# A nanobody against a halobacterial F420-dependent oxidoreductase

The target was a TIGR03618 family F420-dependent PPOX class oxidoreductase from Halobacteria.

Target sequence: MASIPAEFQDLFEKQTFAHIATLLPNGAPHVTPVWIDYDADADRLLVNTERDRRKEKNVRNDPRVAVSMTDPDNPYRMLSVTGEVDELTTDGAREHIDELAQRYVGEDEYPNPIQTERVLVSIRPDHVSHFEG

Starting nanobody, numbered sequentially like the target: QWQLVESGGGLVQAGGSLRLSCTASGFSVDDDAIGWYRQTAGNEREWVAFIYDNGHTQYADSVKGRFTISRDNAKNTVYLQMNSLKPEDTAVYYCATGNDDIGPNEKFVAYWGQGTPVTVSS

Structure prediction before any mutation:
Amino acid sequence: MASIPAEFQDLFEKQTFAHIATLLPNGAPHVTPVWIDYDADADRLLVNTERDRRKEKNVRNDPRVAVSMTDPDNPYRMLSVTGEVDELTTDGAREHIDELAQRYVGEDEYPNPIQTERVLVSIRPDHVSHFEG
Amino acid sequence: QWQLVESGGGLVQAGGSLRLSCTASGFSVDDDAIGWYRQTAGNEREWVAFIYDNGHTQYADSVKGRFTISRDNAKNTVYLQMNSLKPEDTAVYYCATGNDDIGPNEKFVAYWGQGTPVTVSS
């Protein structure tokens, strides 16, 4: 297990876009951009999605993930995490995506349709790489 | 190799119908969210219709009730059925993968194909 360095935790307080890699049922990588969050008390990366989206199905089948992000203010400042999903919950997930909408797009509520349930994906960091050029 | 190829455009009279196709190669159409976008002469591209990887759909207000996006996984193809066409629908239509949790914003499209032109005559 590894933790996110304190000097890189500011990435989770601004409009940082991350890319999450998950594994398709055939083992191939699947990568999408995501809004990213961090629970410092639990030391978990948080991704918010909807039930039965490809990334949500992928992590239910195989919890191994990787996440990469660059600082929107410095493209040579980078954080990468390899880890595993250890919790999927709907508890608090609607409130969480609304909080992300406020940070990323300035809206009080998530502006896109929610047709089932939001799912909060908690990722345990197993390996952390960082760079500042 | 990852590709999306648009087809099915053409000339149609107002009030008519047309079906556009977007065929994927190198990945499955249900692996990602896919959207249709359009560009009228002298304007920026705008989103039209979006299908999420879980099958849910979203439409721009200007086409709601007239256009239907759908997916055929066996043919690896996304369709845009355009009904009750108006001259204002004249544009080049593009399909592209989008970010399914952020929504259909055209600013997040990394790659655009050549598109398929649609002309609606009055």

All structures and binding effects described here were predicted by computation, and none was measured.

## Round 1: Q58N/G103L

The first round combined the binder mutations Q58->N/G103->L. In CDR2, Q58 rested against target P113, while G103 in CDR3 only grazed target N112. The model indicated that the pair strengthened the interface, and this variant became the template, the design on which further mutations were made.

N58 kept the P113 contact and hydrogen-bonded to target N112, while L103 lay against target W35, V105, Y110, P111 and N112. Binder N54 and H56 also gained hydrogen bonds. Leucine plausibly filled a largely hydrophobic site that glycine had left empty, although neither mutation was tested alone.

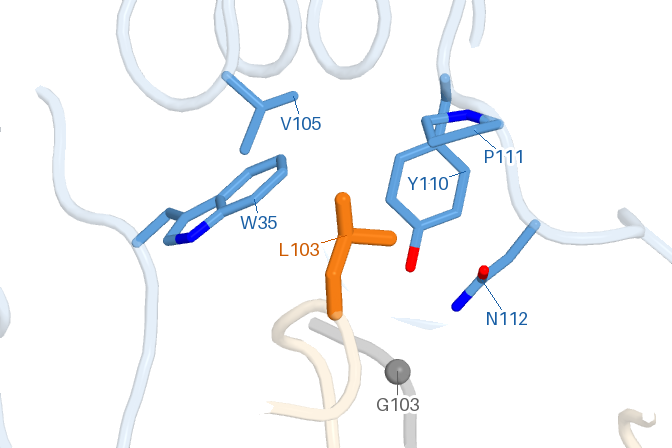
G103->L, with the old residue in gray, the new side chain in orange and target W35, V105, Y110, P111 and N112 in blue. In every panel, a dashed line is a polar contact in that particular model; the text counts only contacts that most of the models share.

## Round 2: D101S

D101->S replaced a CDR3 aspartate that formed salt bridges with target R53, K55 and R118 and hydrogen-bonded to T49 and, through its backbone, Y110. Once the mutation was made, the predicted interaction was severely undermined, and the template was retained.

The variant could not be placed on the target with confidence. A short, neutral serine presumably could not stand in for a carboxylate amid so much positive charge.

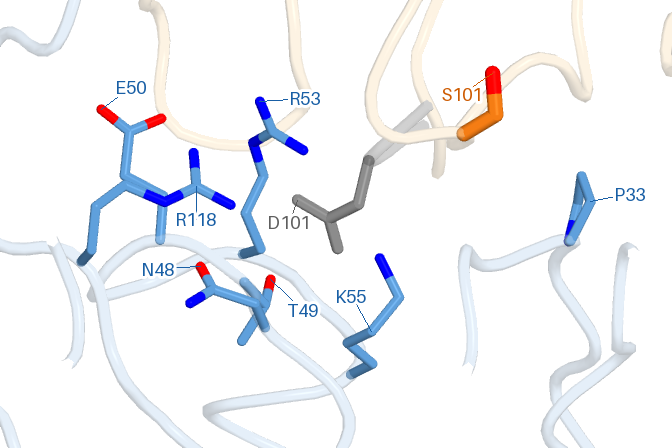
D101->S beside target T49, R53, K55 and R118.

## Round 3: H56Y

H56->Y altered a CDR2 histidine that hydrogen-bonded to target E50 and lay against Q115 and T116. The mutation appeared to impair modelled binding and was set aside.

Y56 touched only target Q115, and binder N58 lost its hydrogen bond to target N112. The longer tyrosine probably could not present its donor group where the imidazole had met E50.

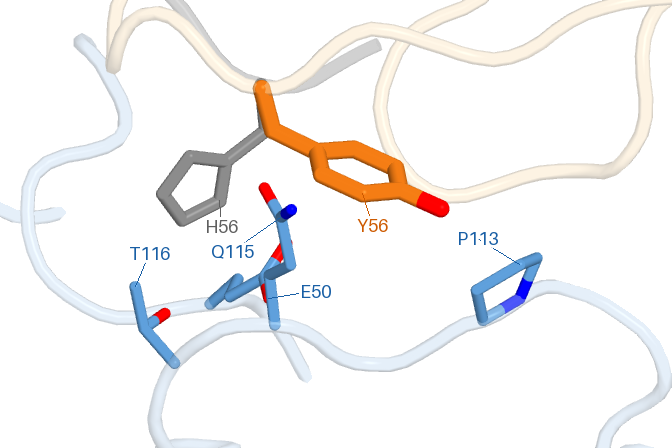
H56->Y with target E50, P113, Q115 and T116.

## Round 4: D32F/F108V

In D32->F/F108->V, the CDR1 aspartate had hydrogen-bonded to target H30, and the CDR3 phenylalanine had leaned on target F17 and P33. Judged against the template, the pair conferred improved predicted binding, and both mutations were carried forward.

F32 settled against target H30 and T32, whereas V108 made no persistent contact. The surface buried by the new ring may have outweighed what was given up at position 108, but this round alone could not separate the effects.

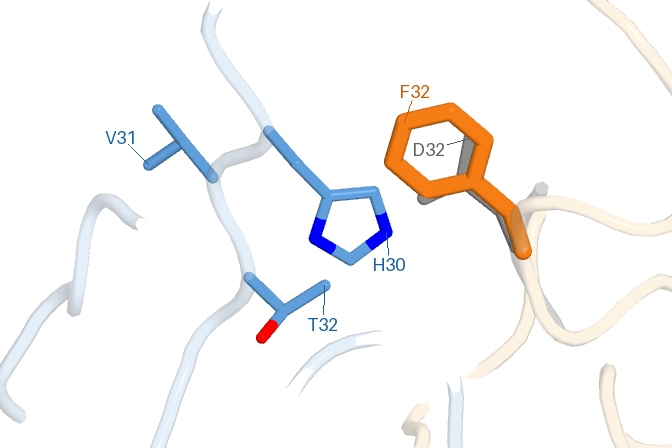
D32->F alongside target H30, V31 and T32.

## Round 5: D30Q/D100W

D30->Q/D100->W changed a CDR1 aspartate that had no lasting contact in the template and a CDR3 aspartate that paired with target R53 and K55. According to the model, the mutations greatly weakened the interface, and neither was kept.

No reliable binding geometry emerged. Exchanging the salt bridges of D100 for a bulky indole seemed the likelier cause, though a contribution from Q30 could not be excluded.

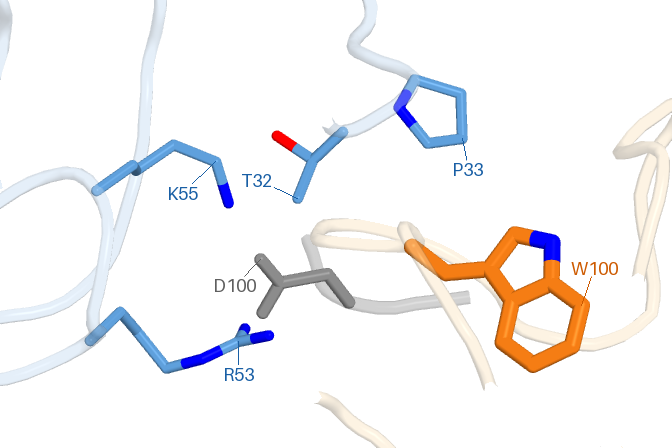
D100->W near target T32, P33, R53 and K55.

## Round 6: D101E

D101->E lengthened by one methylene the binder side chain that engaged target T49, R53, K55 and R118. With this mutation made, the computed interaction stayed about as it was in the template, which kept its aspartate.

E101 held those partners and also reached target V34, but lost the backbone hydrogen bond to Y110. Nearby, binder D100 traded its salt bridge with target R53 for a hydrogen bond to T32. Set beside the serine result, this suggested that charge mattered more than exact length at position 101.

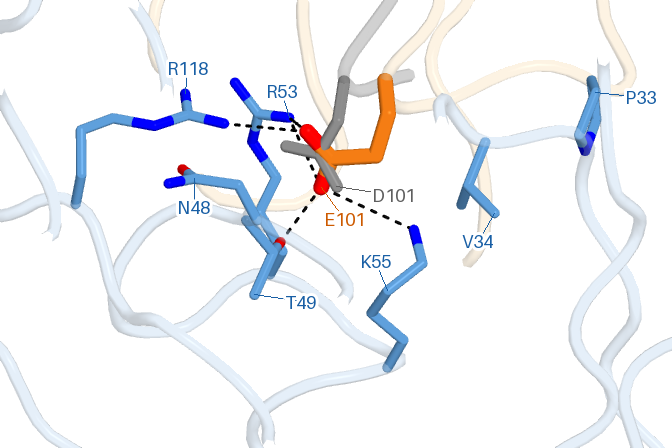
D101->E with target V34, T49, R53, K55 and R118.

## Round 7: D100Y

D100->Y placed an aromatic ring where the binder had formed salt bridges with target R53 and K55. It appeared to impair predicted binding severely, and the template stood.

Y100 lay against R53, but the salt bridges were gone, and binder N58, I102 and L103 each lost some contact. As round 5 had hinted, this basic patch seemed to need a compact counter-charge more than a large ring.

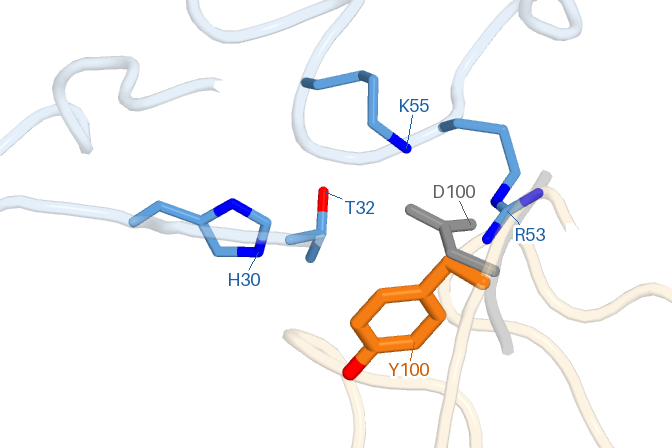
D100->Y beside target H30, T32, R53 and K55.

## Round 8: V108F

V108->F returned phenylalanine to a CDR3 position where valine had made no sustained contact. Relative to the template, it conferred improved binding in the model, and the variant became the new template.

F108 again met target F17 and P33, probably because the ring reached a hydrophobic surface that valine could not. The result also implied that the gain in round 4 had come from F32, in spite of V108.

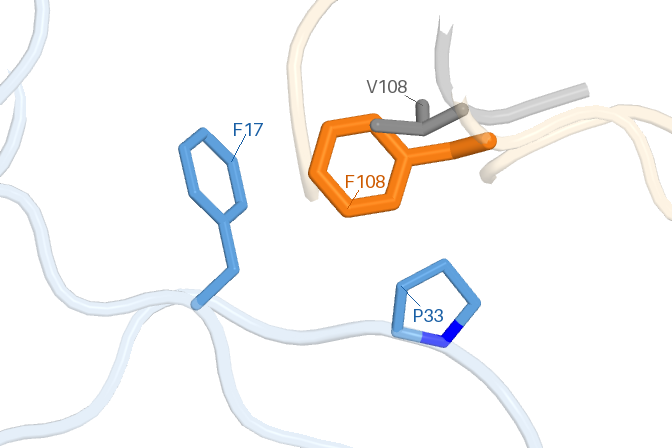
V108->F with target F17 and P33.

## Round 9: D101E/L103K

D101->E/L103->K changed both the aspartate facing the target's basic cluster and the leucine lying against target W35, V105 and P111. The model reported a weaker interface, so the pair was dropped.

E101 maintained the salt bridges. K103 still touched V105 and P111 and paired with target E107, but no longer met W35. Since glutamate alone had been roughly neutral on the previous template, lysine was the likelier culprit, its salt bridge apparently failing to repay the lost hydrophobic contact.

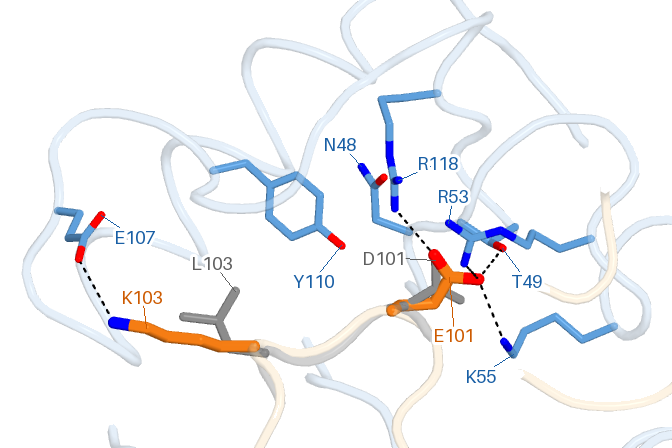
D101->E/L103->K among target T49, R53, K55, E107, Y110 and R118.

## Round 10: N58M/D100E

Before N58->M/D100->E, binder N58 hydrogen-bonded to target N112 and touched P113, while binder D100 bridged target R53 and K55. Once both mutations were made, the predicted interaction was undermined, and the template was unchanged.

M58 rested on N112 without a hydrogen bond. E100 touched target T32 and paired only with K55, and binder D101 lost its backbone hydrogen bond to target Y110. Either mutation could have been responsible, since each gave up a polar interaction.

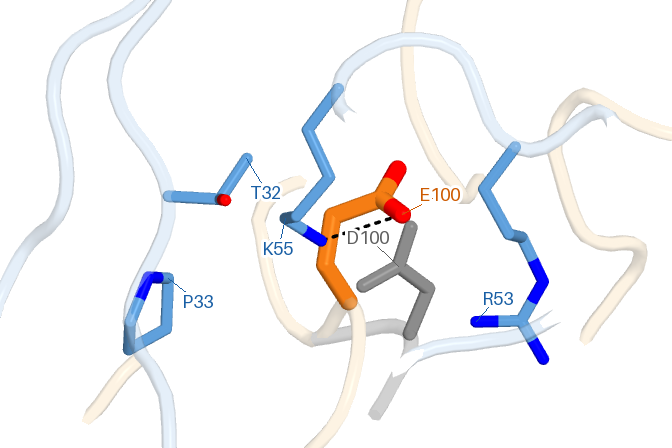
D100->E near target T32, P33, R53 and K55.

## Round 11: D30Y/H56E

D30->Y/H56->E involved an aspartate that merely brushed target R54 and a histidine that hydrogen-bonded to target E50 and Q115 and touched T116. The pair appeared to impair computed binding greatly and was discarded.

The model found no dependable placement for this variant. Repulsion between binder E56 and target E50 was a reasonable explanation, although the effect of Y30 was not isolated.

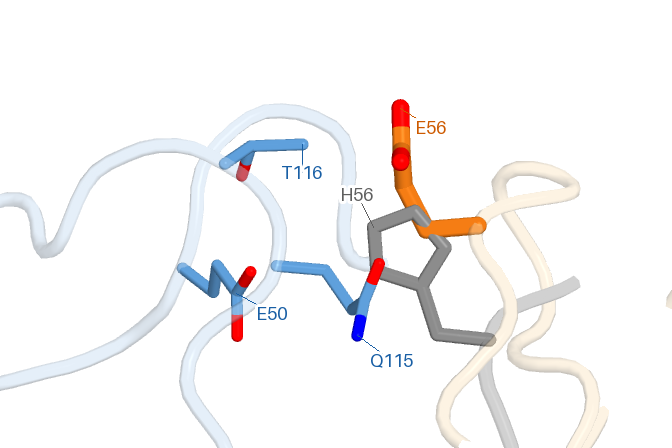
H56->E with target E50, Q115 and T116.

## Round 12: Y52R/I102G

Y52->R/I102->G replaced a CDR2 tyrosine lying along target R53 and a CDR3 isoleucine nestled among target F17, P33, V34 and W35. Compared with the template, the pair conferred sharply diminished predicted binding and was not adopted.

R52 brought positive charge close to R53, and G102 scarcely reached W35. The nanobody shifted, gaining some contacts elsewhere but losing the hold of CDR1 on target H30 and R54. Both repulsion and a vacated hydrophobic site may have contributed.

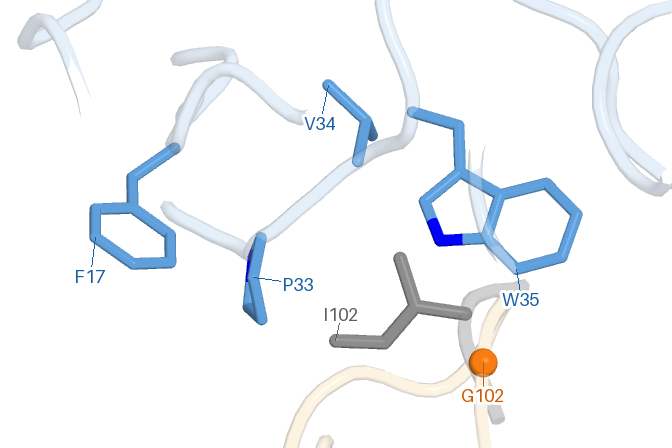
I102->G beside target F17, P33, V34 and W35.

## Round 13: N54D/F108Y

In N54->D/F108->Y, the CDR2 asparagine had hydrogen-bonded to target E50 and the R51 backbone and lain against D52 and R53. The phenylalanine had contacted target F17 and P33. The model indicated a much weaker interface, and the template remained.

D54 only skimmed D52 and R53, binder H56 lost its bond to E50, and Y108 exchanged P33 for target V105. Aspartate lacks the amide's donor group and was probably repelled by target E50 and D52, though the tyrosine may have added to the loss.

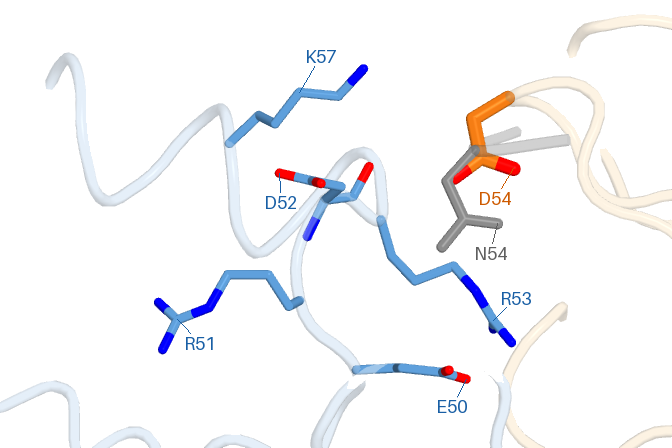
N54->D with target E50, R51, D52, R53 and K57.

## Round 14: L103W

L103->W enlarged the binder residue seated against target W35, V105 and P111. With tryptophan in place, the modelled interaction was badly undermined, so leucine stayed.

W103 touched target P111 and N112 but neither W35 nor V105, and binder F108 parted from target P33. The indole was probably too large for the space that leucine occupied.

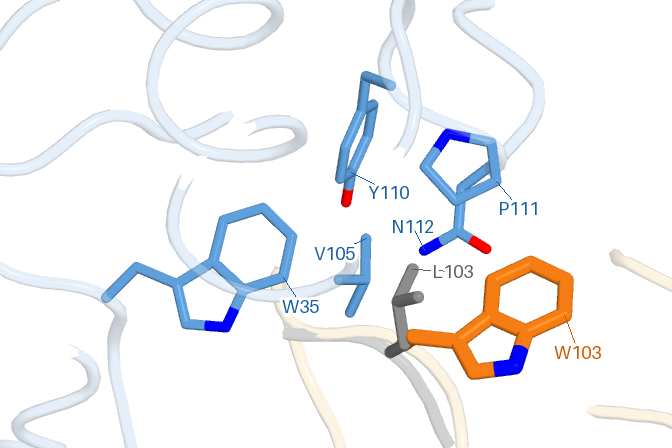
L103->W among target W35, V105, Y110, P111 and N112.

## Round 15: F32L/Y52S

F32->L/Y52->S removed the binder rings that lay against target H30 and T32 and against target R53, respectively. In the prediction, the pair appeared to impair binding severely, and neither mutation was retained.

The complex was too uncertain for its contacts to explain the result. Smaller side chains may have covered too little surface at either site or both.

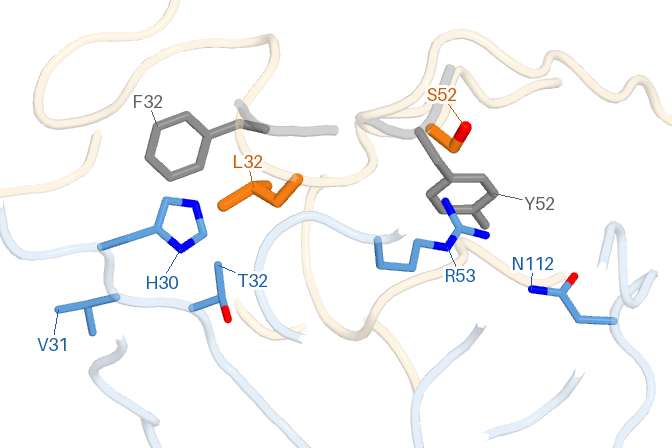
F32->L/Y52->S with target H30, V31, T32, R53 and N112.

## Round 16: S28D

S28->D added negative charge at a CDR1 position with no stable target contact. Judged against the template, it conferred essentially no change in predicted binding, and serine was kept.

D28 likewise stayed clear of the target, presumably too far away for its charge to matter.

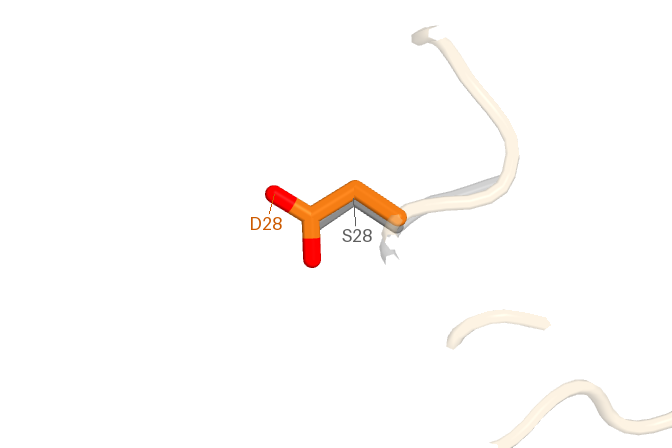
S28->D, with no target residue close enough to be drawn.

## The best design and what the target favored

The best design was the template from round 8, which differed from the start by D32->F/Q58->N/G103->L. It was predicted to bind far better than the start, through a confidently modelled interface.

Final sequence: QWQLVESGGGLVQAGGSLRLSCTASGFSVDDFAIGWYRQTAGNEREWVAFIYDNGHTNYADSVKGRFTISRDNAKNTVYLQMNSLKPEDTAVYYCATGNDDILPNEKFVAYWGQGTPVTVSS

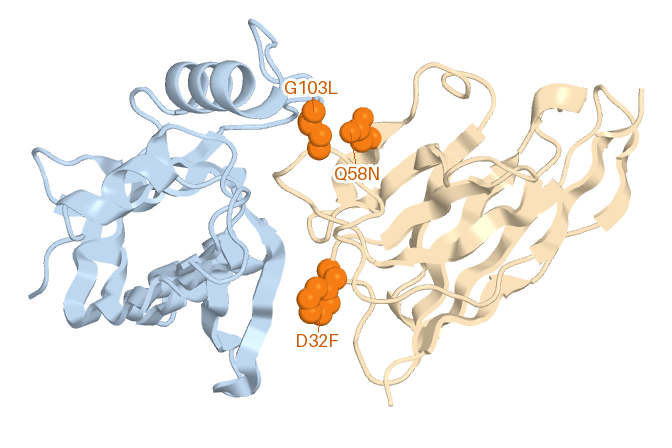
The final complex, with the target in pale blue, the binder in pale orange and the side chains that differ from the start as orange spheres.

The predictions favored a CDR3 with acidic residues facing target R53, K55 and R118. Binder position 101 accepted aspartate or glutamate, while position 100 did best with aspartate. Next to these charges, the target's hydrophobic surface favored well-fitted nonpolar side chains: binder I102 and F108 around target F17 and P33, and binder L103 against target W35 and V105.

In CDR1, the predictions preferred phenylalanine at position 32, against target H30 and T32. In CDR2, they favored keeping Y52 along target R53, the hydrogen-bond donors N54 and H56 near target E50, and N58 near target N112, although only position 56 was varied alone. Binder D31 and D53 contacted target R54 but were never varied.

The changes to avoid, by these predictions, were loss of charge at binder position 100 or 101, tyrosine at 56, valine at 108 and tryptophan at 103. Paired mutations argued less directly against lysine at 103, acids at 54 or 56, arginine at 52 and glycine at 102.